User: A methionine sits on a strand in the midst of this aspartate-rich site. It belongs to a YbjN domain-containing protein from an uncultured Agathobaculum species.

Target: MQYSDQIANAIMAYLTEQGWVYDADMVHGTIAVEADLSCRLGSAMVVYQVQEEGFLCYTALPVDAAPAVRAQVGEYLHRANFGLPRGNFEFSYDDGSVQYKTGFDCPDGVPTPKQLEDSLAIGLTVVDHYGDGLLNMIGTGETLAQKLITELDRVEA

Starting nanobody: QVQLQESGGGTVQPGGSLKLSCSAAPELTLSTRNTGWFRQAPGQEREFVAGIKWLSGSIYYADSVKGRFTISRDNAMNAVYLQMNSVKAEDTAVYYCAAVLLIPPIKYEDDYLYWGQGTQVTVSS

Predicted starting complex, target first:
Amino acid sequence: MQYSDQIANAIMAYLTEQGWVYDADMVHGTIAVEADLSCRLGSAMVVYQVQEEGFLCYTALPVDAAPAVRAQVGEYLHRANFGLPRGNFEFSYDDGSVQYKTGFDCPDGVPTPKQLEDSLAIGLTVVDHYGDGLLNMIGTGETLAQKLITELDRVEA
Amino acid sequence: QVQLQESGGGTVQPGGSLKLSCSAAPELTLSTRNTGWFRQAPGQEREFVAGIKWLSGSIYYADSVKGRFTISRDNAMNAVYLQMNSVKAEDTAVYYCAAVLLIPPIKYEDDYLYWGQGTQVTVSS
Repeated sequence: MQYSDQIANAIMAYLTEQGWVYDADMVHGTIAVEADLSCRLGSAMVVYQVQEEGFLCYTALPVDAAPAVRAQVGEYLHRANFGLPRGNFEFSYDDGSVQYKTGFDCPDGVPTPKQLEDSLAIGLTVVDHYGDGLLNMIGTGETLAQKLITELDRVEA
Repeated sequence: QVQLQESGGGTVQPGGSLKLSCSAAPELTLSTRNTGWFRQAPGQEREFVAGIKWLSGSIYYADSVKGRFTISRDNAMNAVYLQMNSVKAEDTAVYYCAAVLLIPPIKYEDDYLYWGQGTQVTVSS
């Protein structure tokens, strides 16, 4: 996969400047950093996929939904996505993994300072907001209807 | 440049056991990557055997090996293992170790970016 060395170097320089320790794969243009969360998930991995004229930023969560709960997790995440101004949750029904995805275009070179700040902040903020509800959907024996009502009311309050 | 190296292959009798190892170069940290084992018998396509998702710790097995094989990881040794028990003739294949920085799902070979050279396992009477 081809990707922009300029964009990759700008991301790594930003992470270094901000004091982050990161892991980079320069063969494929991926950069990862572990970030703390305020919600009960505790932490997430922020993963950059650098492209030729931009980059994707994933906030990957340390949970997998078991097959029995994937339908309710999918419903929860689908409802959480409605109206988000940038990015969306992605959910794999094949293995139960959850991540938040954003994308940034840099057609004339490197990311702007705002794009670099947003690359960490957007996904972490959204995951912090919905993370406890996600864990409740994964880990309890409550009925689907009760779980959705409780968690969506709590988050929207 | 080879960044993953399998070892432990060889000949084993049906019903026997064998342990495969996969070591990664220091710059390829397995504790922050999804890792998996695939296998390919002559004339067949490469198929998924087992995998570990690094972030969640979840482990997955192909139906054909579930209950007989165990995947594990040793972060200090930067290695992943495949314990093969109760082996059958159909387990005869070249076994490959693979790794990727965060691409779900874990079951498809197209999702993996780093591959070892492979180690031969032969199950024979």

How should I read the results?

Expert: All structures and binding effects here are computed, not measured. Numbering is sequential along each chain, without an antibody scheme. Mutations are in the binder, and each candidate is compared with the parent sequence, the best so far.

User: CDR3's I103 has no steady target contact. With I to V at position 103, does the binder hold on as well?

Expert: Just as well, the predictions say, so the parent sequence stays. V103 meets target A60, and binder I106 and Y108 gain hydrogen bonds, without evident benefit.

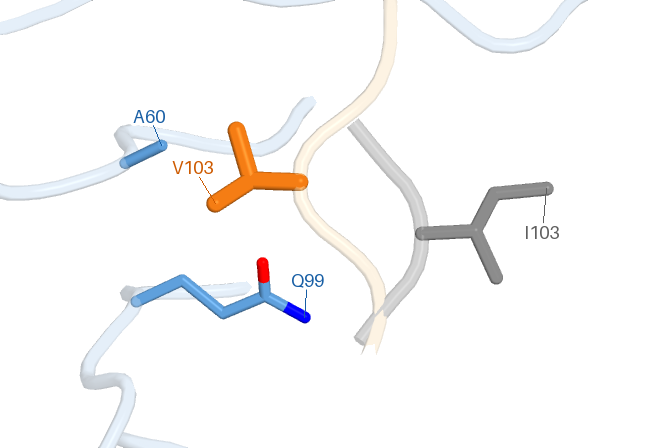
I to V at 103 near target A60 and Q99, with the old side chain gray, the new orange and target residues blue. Here and below, any dashes link polar atoms that lie close in one sampled model; the text goes by what most predictions agree on, which may be fewer bonds.

User: K107 in CDR3 also lacks a steady contact. How would K to R at position 107 change the interaction?

Expert: It likely wouldn't, in the model. Arginine keeps the charge and finds no lasting partner either.

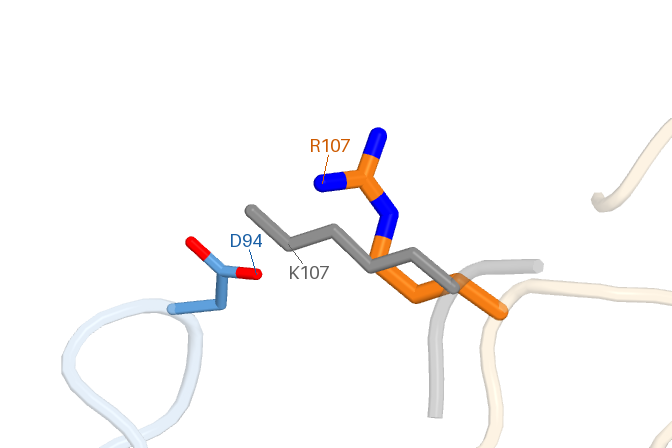
K to R at 107 near target D94.

User: CDR2's S56 touches target V63 and hydrogen-bonds to D64, while CDR3's Y114 hydrogen-bonds to target D25 and rests against H28. Do S to T at position 56 and Y to H at 114 reduce affinity?

Expert: No, predicted affinity seems steady. The candidate has no reliable pose, so its contacts are unknown.

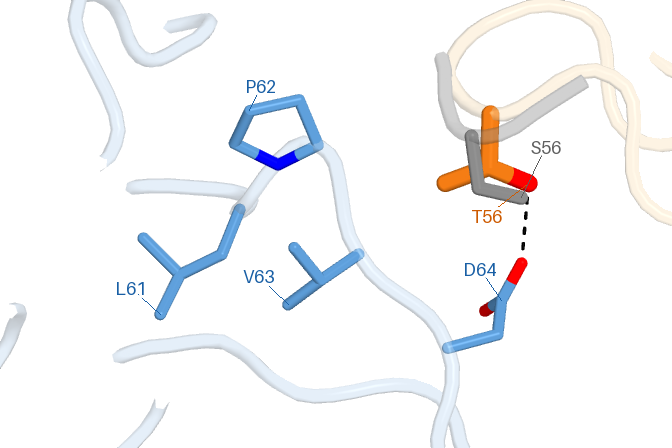
S to T at 56 beside target P62, V63 and D64.

User: CDR2's Y60 lies against target D95 and hydrogen-bonds to its backbone. Does Y to F at position 60 preserve the hold?

Expert: Yes, the predicted hold is similar. The ring stays on D95 without its hydroxyl, and new hydrogen bonds from binder I106 and Y108 may compensate.

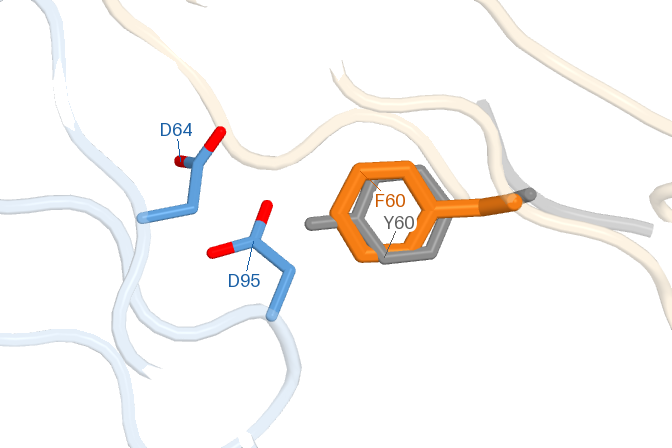
Y to F at 60 near target D64 and D95.

User: CDR3's Y108 grazes target D94. What would Y to V at position 108 do?

Expert: Little change is expected. Valine makes no steady contact and binder Y60 leaves target D95, suggesting this edge tolerates rearrangement.

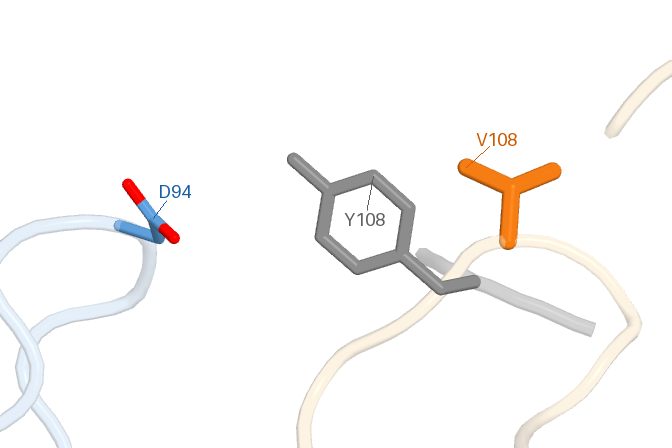
Y to V at 108 near target D94.

User: CDR3's P105 brushes target S92, D94 and D95, and Y114 engages D25 and H28. Do P to K at position 105 and Y to H at 114 lower affinity?

Expert: Yes, predicted affinity falls, and the pose is uncertain. H114 appears in an earlier neutral pair, which casts suspicion on K105, but neither is tested alone.

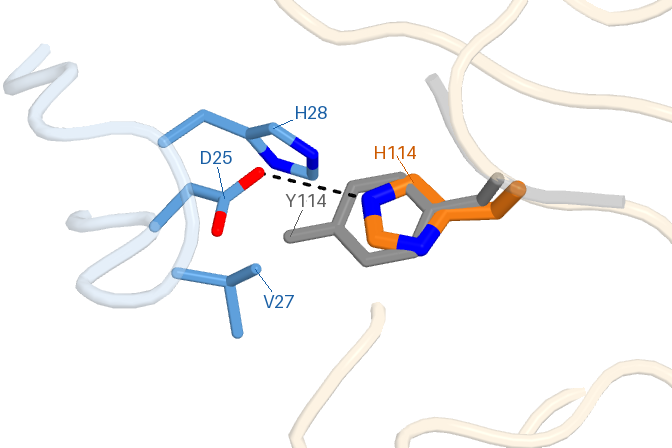
Y to H at 114 beside target D25, V27 and H28.

User: CDR2's S58 hydrogen-bonds to target D64. With S to I at position 58, is the grip as good?

Expert: No, it is predicted to hold less well, so the parent sequence stays. No dependable pose emerges, but isoleucine plausibly puts greasy bulk where the carboxylate favors a hydroxyl.

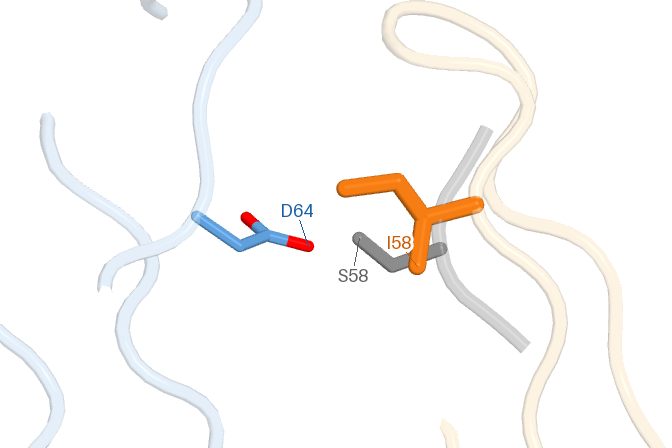
S to I at 58 beside target D64.

User: CDR2's L55 contacts target M45, A60, L61 and P62, while I103 has no steady partner. How would L to F at position 55 and I to V at 103 change things?

Expert: They would strengthen predicted binding, and this becomes the parent sequence. F55 trades A60 for E34 and A44, while V103 only skims Q99. Since V103 alone is neutral, the likely cause is the broad ring covering the surface around M45.

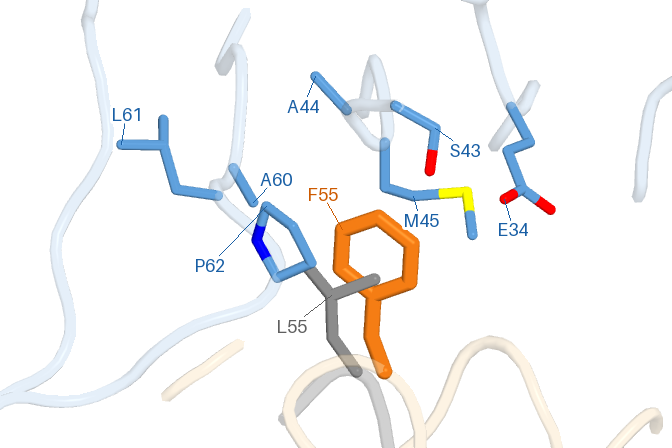
L to F at 55 among target E34, A44, M45, L61 and P62.

User: CDR3's P104 has no stable contact. Does P to K at position 104 reduce affinity?

Expert: No, predicted affinity rises greatly, making this the parent sequence. K104 only grazes target Q49, but binder L102 gains A60, V103 gains a backbone hydrogen bond to Q99, and T32 settles against D23. Removing the rigid proline may let the loop fit the strands, and positive charge may suit the acidic surface.

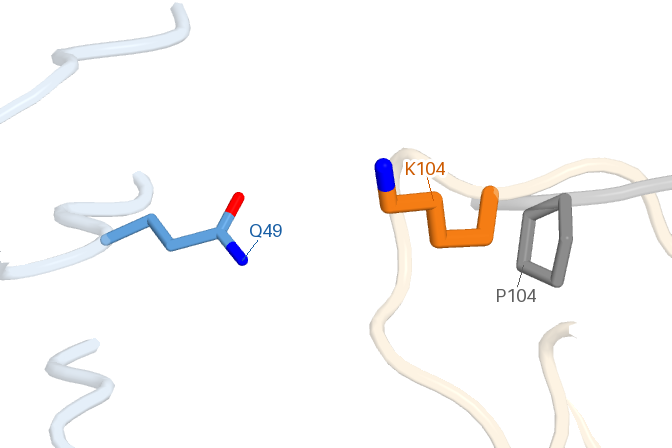
P to K at 104 near target Q49.

User: Y108 now hydrogen-bonds to target D94. Does the binder hold as well with Y to N at position 108?

Expert: Yes, about equally in the prediction, so the parent sequence stays. Asparagine loses that bond. As with valine, the ring seems dispensable.

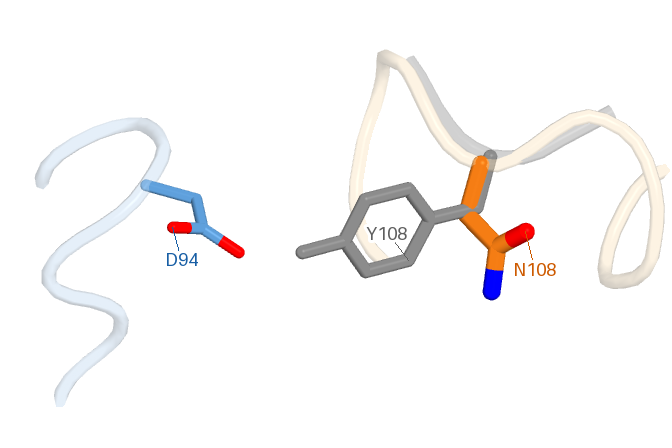
Y to N at 108 near target D94.

User: CDR1's T32 hydrogen-bonds to target D23 and touches A32. V103 sits against target V47, Y58 and Q99. What would T to I at position 32 and V to P at 103 do?

Expert: They would greatly weaken predicted binding. P103 keeps its contacts and adds A60, but I32 loses the hydrogen bond, and binder K53 loses its salt bridge to D64. Lost polar pairing or a stiffer loop could be responsible.

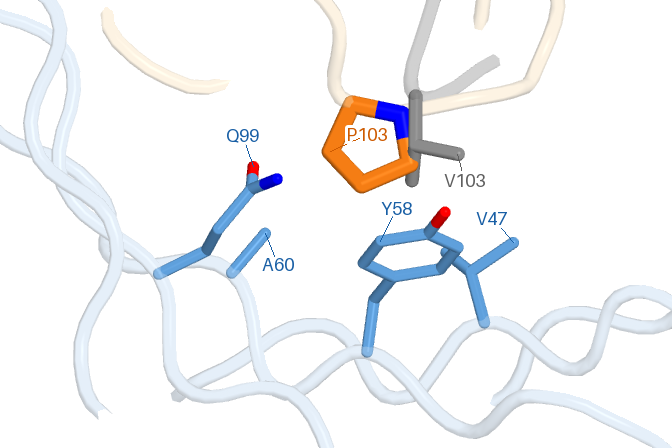
V to P at 103 among target V47, Y58, A60 and Q99.

User: In CDR3, L101 contacts target T30 and V47, and L113 leans on H28. Do L to R at position 101 and L to D at 113 cost affinity?

Expert: Yes, predicted affinity drops sharply, with no trustworthy pose. Both put charges where leucines make nonpolar contact, a plausible cost, though their shares are unknown.

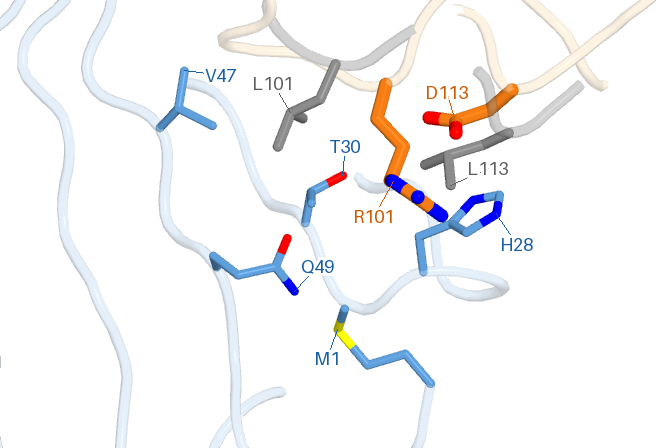
L to R at 101 and L to D at 113 near target H28, T30 and V47.

User: Y114 now lies against target D25 and H28, hydrogen-bonding to both. Does Y to R at position 114 keep the hold?

Expert: No, the modelled hold is weaker. Arginine forms a salt bridge with D25 and keeps H28, but binder L102 loses A60. A ring may fit here better than a flexible charged chain.

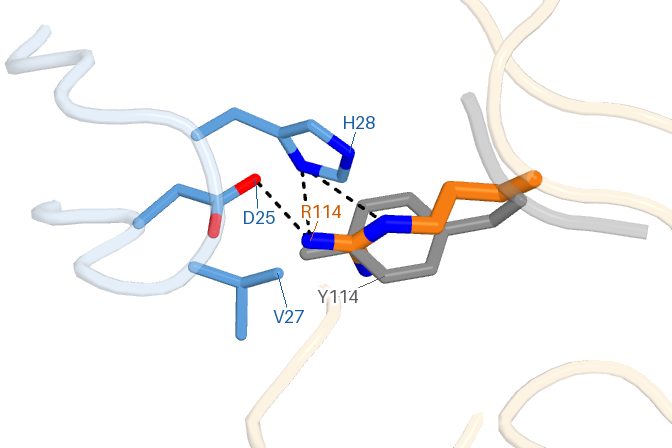
Y to R at 114 beside target D25, V27 and H28.

User: CDR2's K53 forms salt bridges with target D64 and D95. How would K to R at position 53 affect binding?

Expert: It likely wouldn't change the predicted strength. Arginine keeps only the D64 bridge, which may be enough.

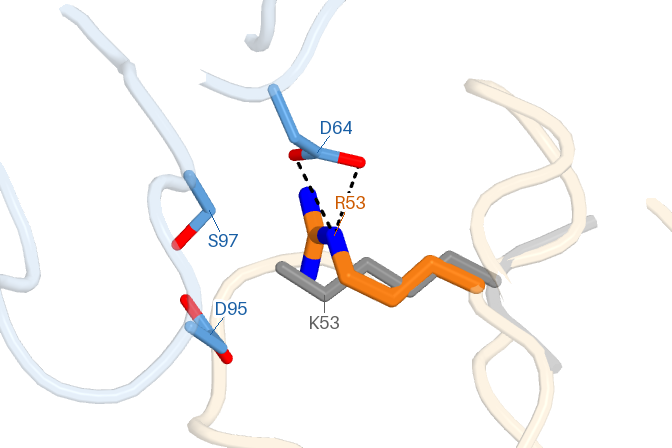
K to R at 53 near target D64, D95 and S97.

User: F55 covers the patch around target M45, and L101 touches T30 and V47. Do F to M at position 55 and L to I at 101 reduce affinity?

Expert: Yes, the computed decrease is large. M55 loses E34, I101 loses V47, and binder L102 leaves A60. Both remain hydrophobic, so shape probably matters, though either could be responsible.

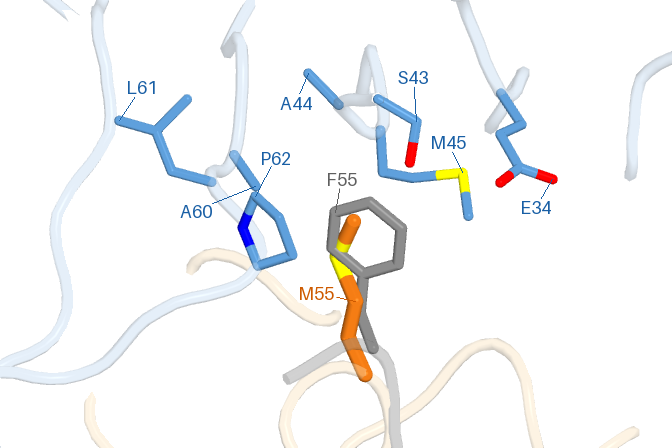
F to M at 55 among target E34, A44, M45, L61 and P62.

User: CDR1's R33 forms salt bridges with target D23 and D25, and V103 contacts V47, Y58 and Q99. Is the hold as good with R to Y at position 33 and V to H at 103?

Expert: No, it is predicted to loosen. Y33 keeps only a hydrogen bond to D25, and both H103 and binder L101 lose V47. Lost charge pairing and poorer packing may both contribute.

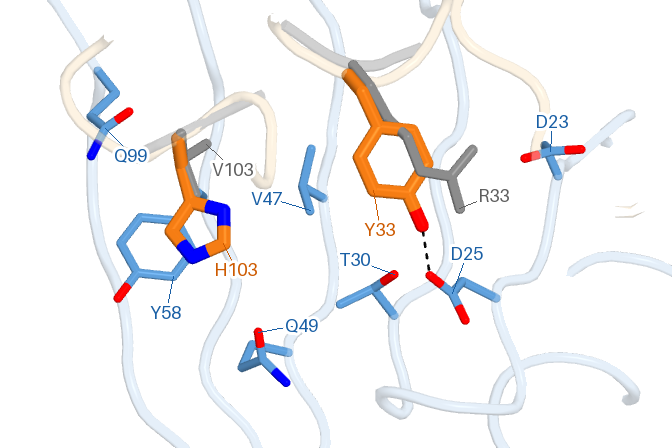
R to Y at 33 and V to H at 103 near target D23, D25, V47 and Y58.

User: S56 hydrogen-bonds to target D64 and touches P62 and V63, while P105 brushes D95. What would S to A at position 56 and P to F at 105 do?

Expert: They would weaken the modelled interaction. F105 gains contact with D94 and D95, but A56 keeps only V63. The missing hydroxyl or a reshaped CDR3 could explain it.

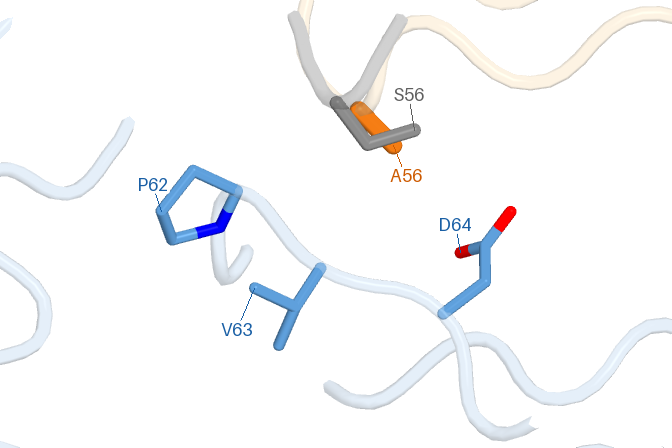
S to A at 56 beside target P62, V63 and D64.

User: CDR3's L102 lies on target M45, V47 and A60, and Y114 engages D25 and H28. Do L to K at position 102 and Y to R at 114 lower affinity?

Expert: Yes, predicted affinity falls steeply, and the pose is unresolved. R114 alone costs less, so lysine on that hydrophobic patch probably adds to the loss.

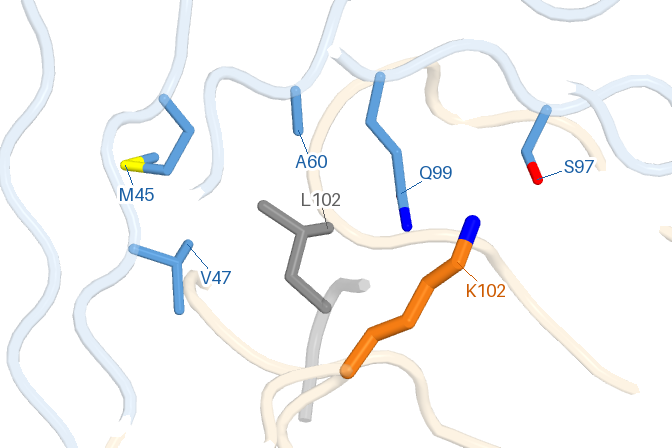
L to K at 102, laid onto the earlier design's pose, near target M45, V47 and A60.

User: Which design is best overall, and what does this target want?

Expert: The best carries L to F at position 55, I to V at 103 and P to K at 104. It is predicted to bind far better than the start, with a confidently modelled interface.

Final sequence: QVQLQESGGGTVQPGGSLKLSCSAAPELTLSTRNTGWFRQAPGQEREFVAGIKWFSGSIYYADSVKGRFTISRDNAMNAVYLQMNSVKAEDTAVYYCAAVLLVKPIKYEDDYLYWGQGTQVTVSS

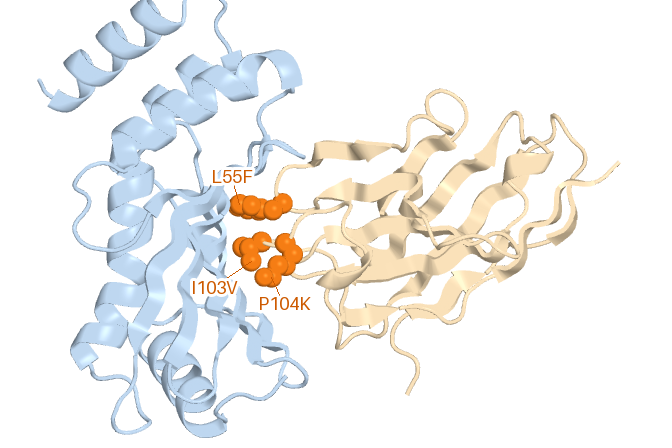
The final complex, target pale blue and binder pale orange, with changed side chains as orange spheres.

The predictions favor a hydrophobic center: binder F55 around target M45, and L101, L102 and V103 around V47. Lysine is favored over proline at binder 104, perhaps for loop fit.

The acidic rim suits positive charges at binder 33 and 53, small hydroxyl side chains at 32, 56 and 58, and tyrosine at 114. Binder positions 60, 107 and 108 tolerate the changes tried.

The predictions disfavor isoleucine at binder 58 and arginine at 114. Less certainly, since the evidence comes from paired mutations, they argue against charging the contact leucines, reshaping the hydrophobic center or replacing P105.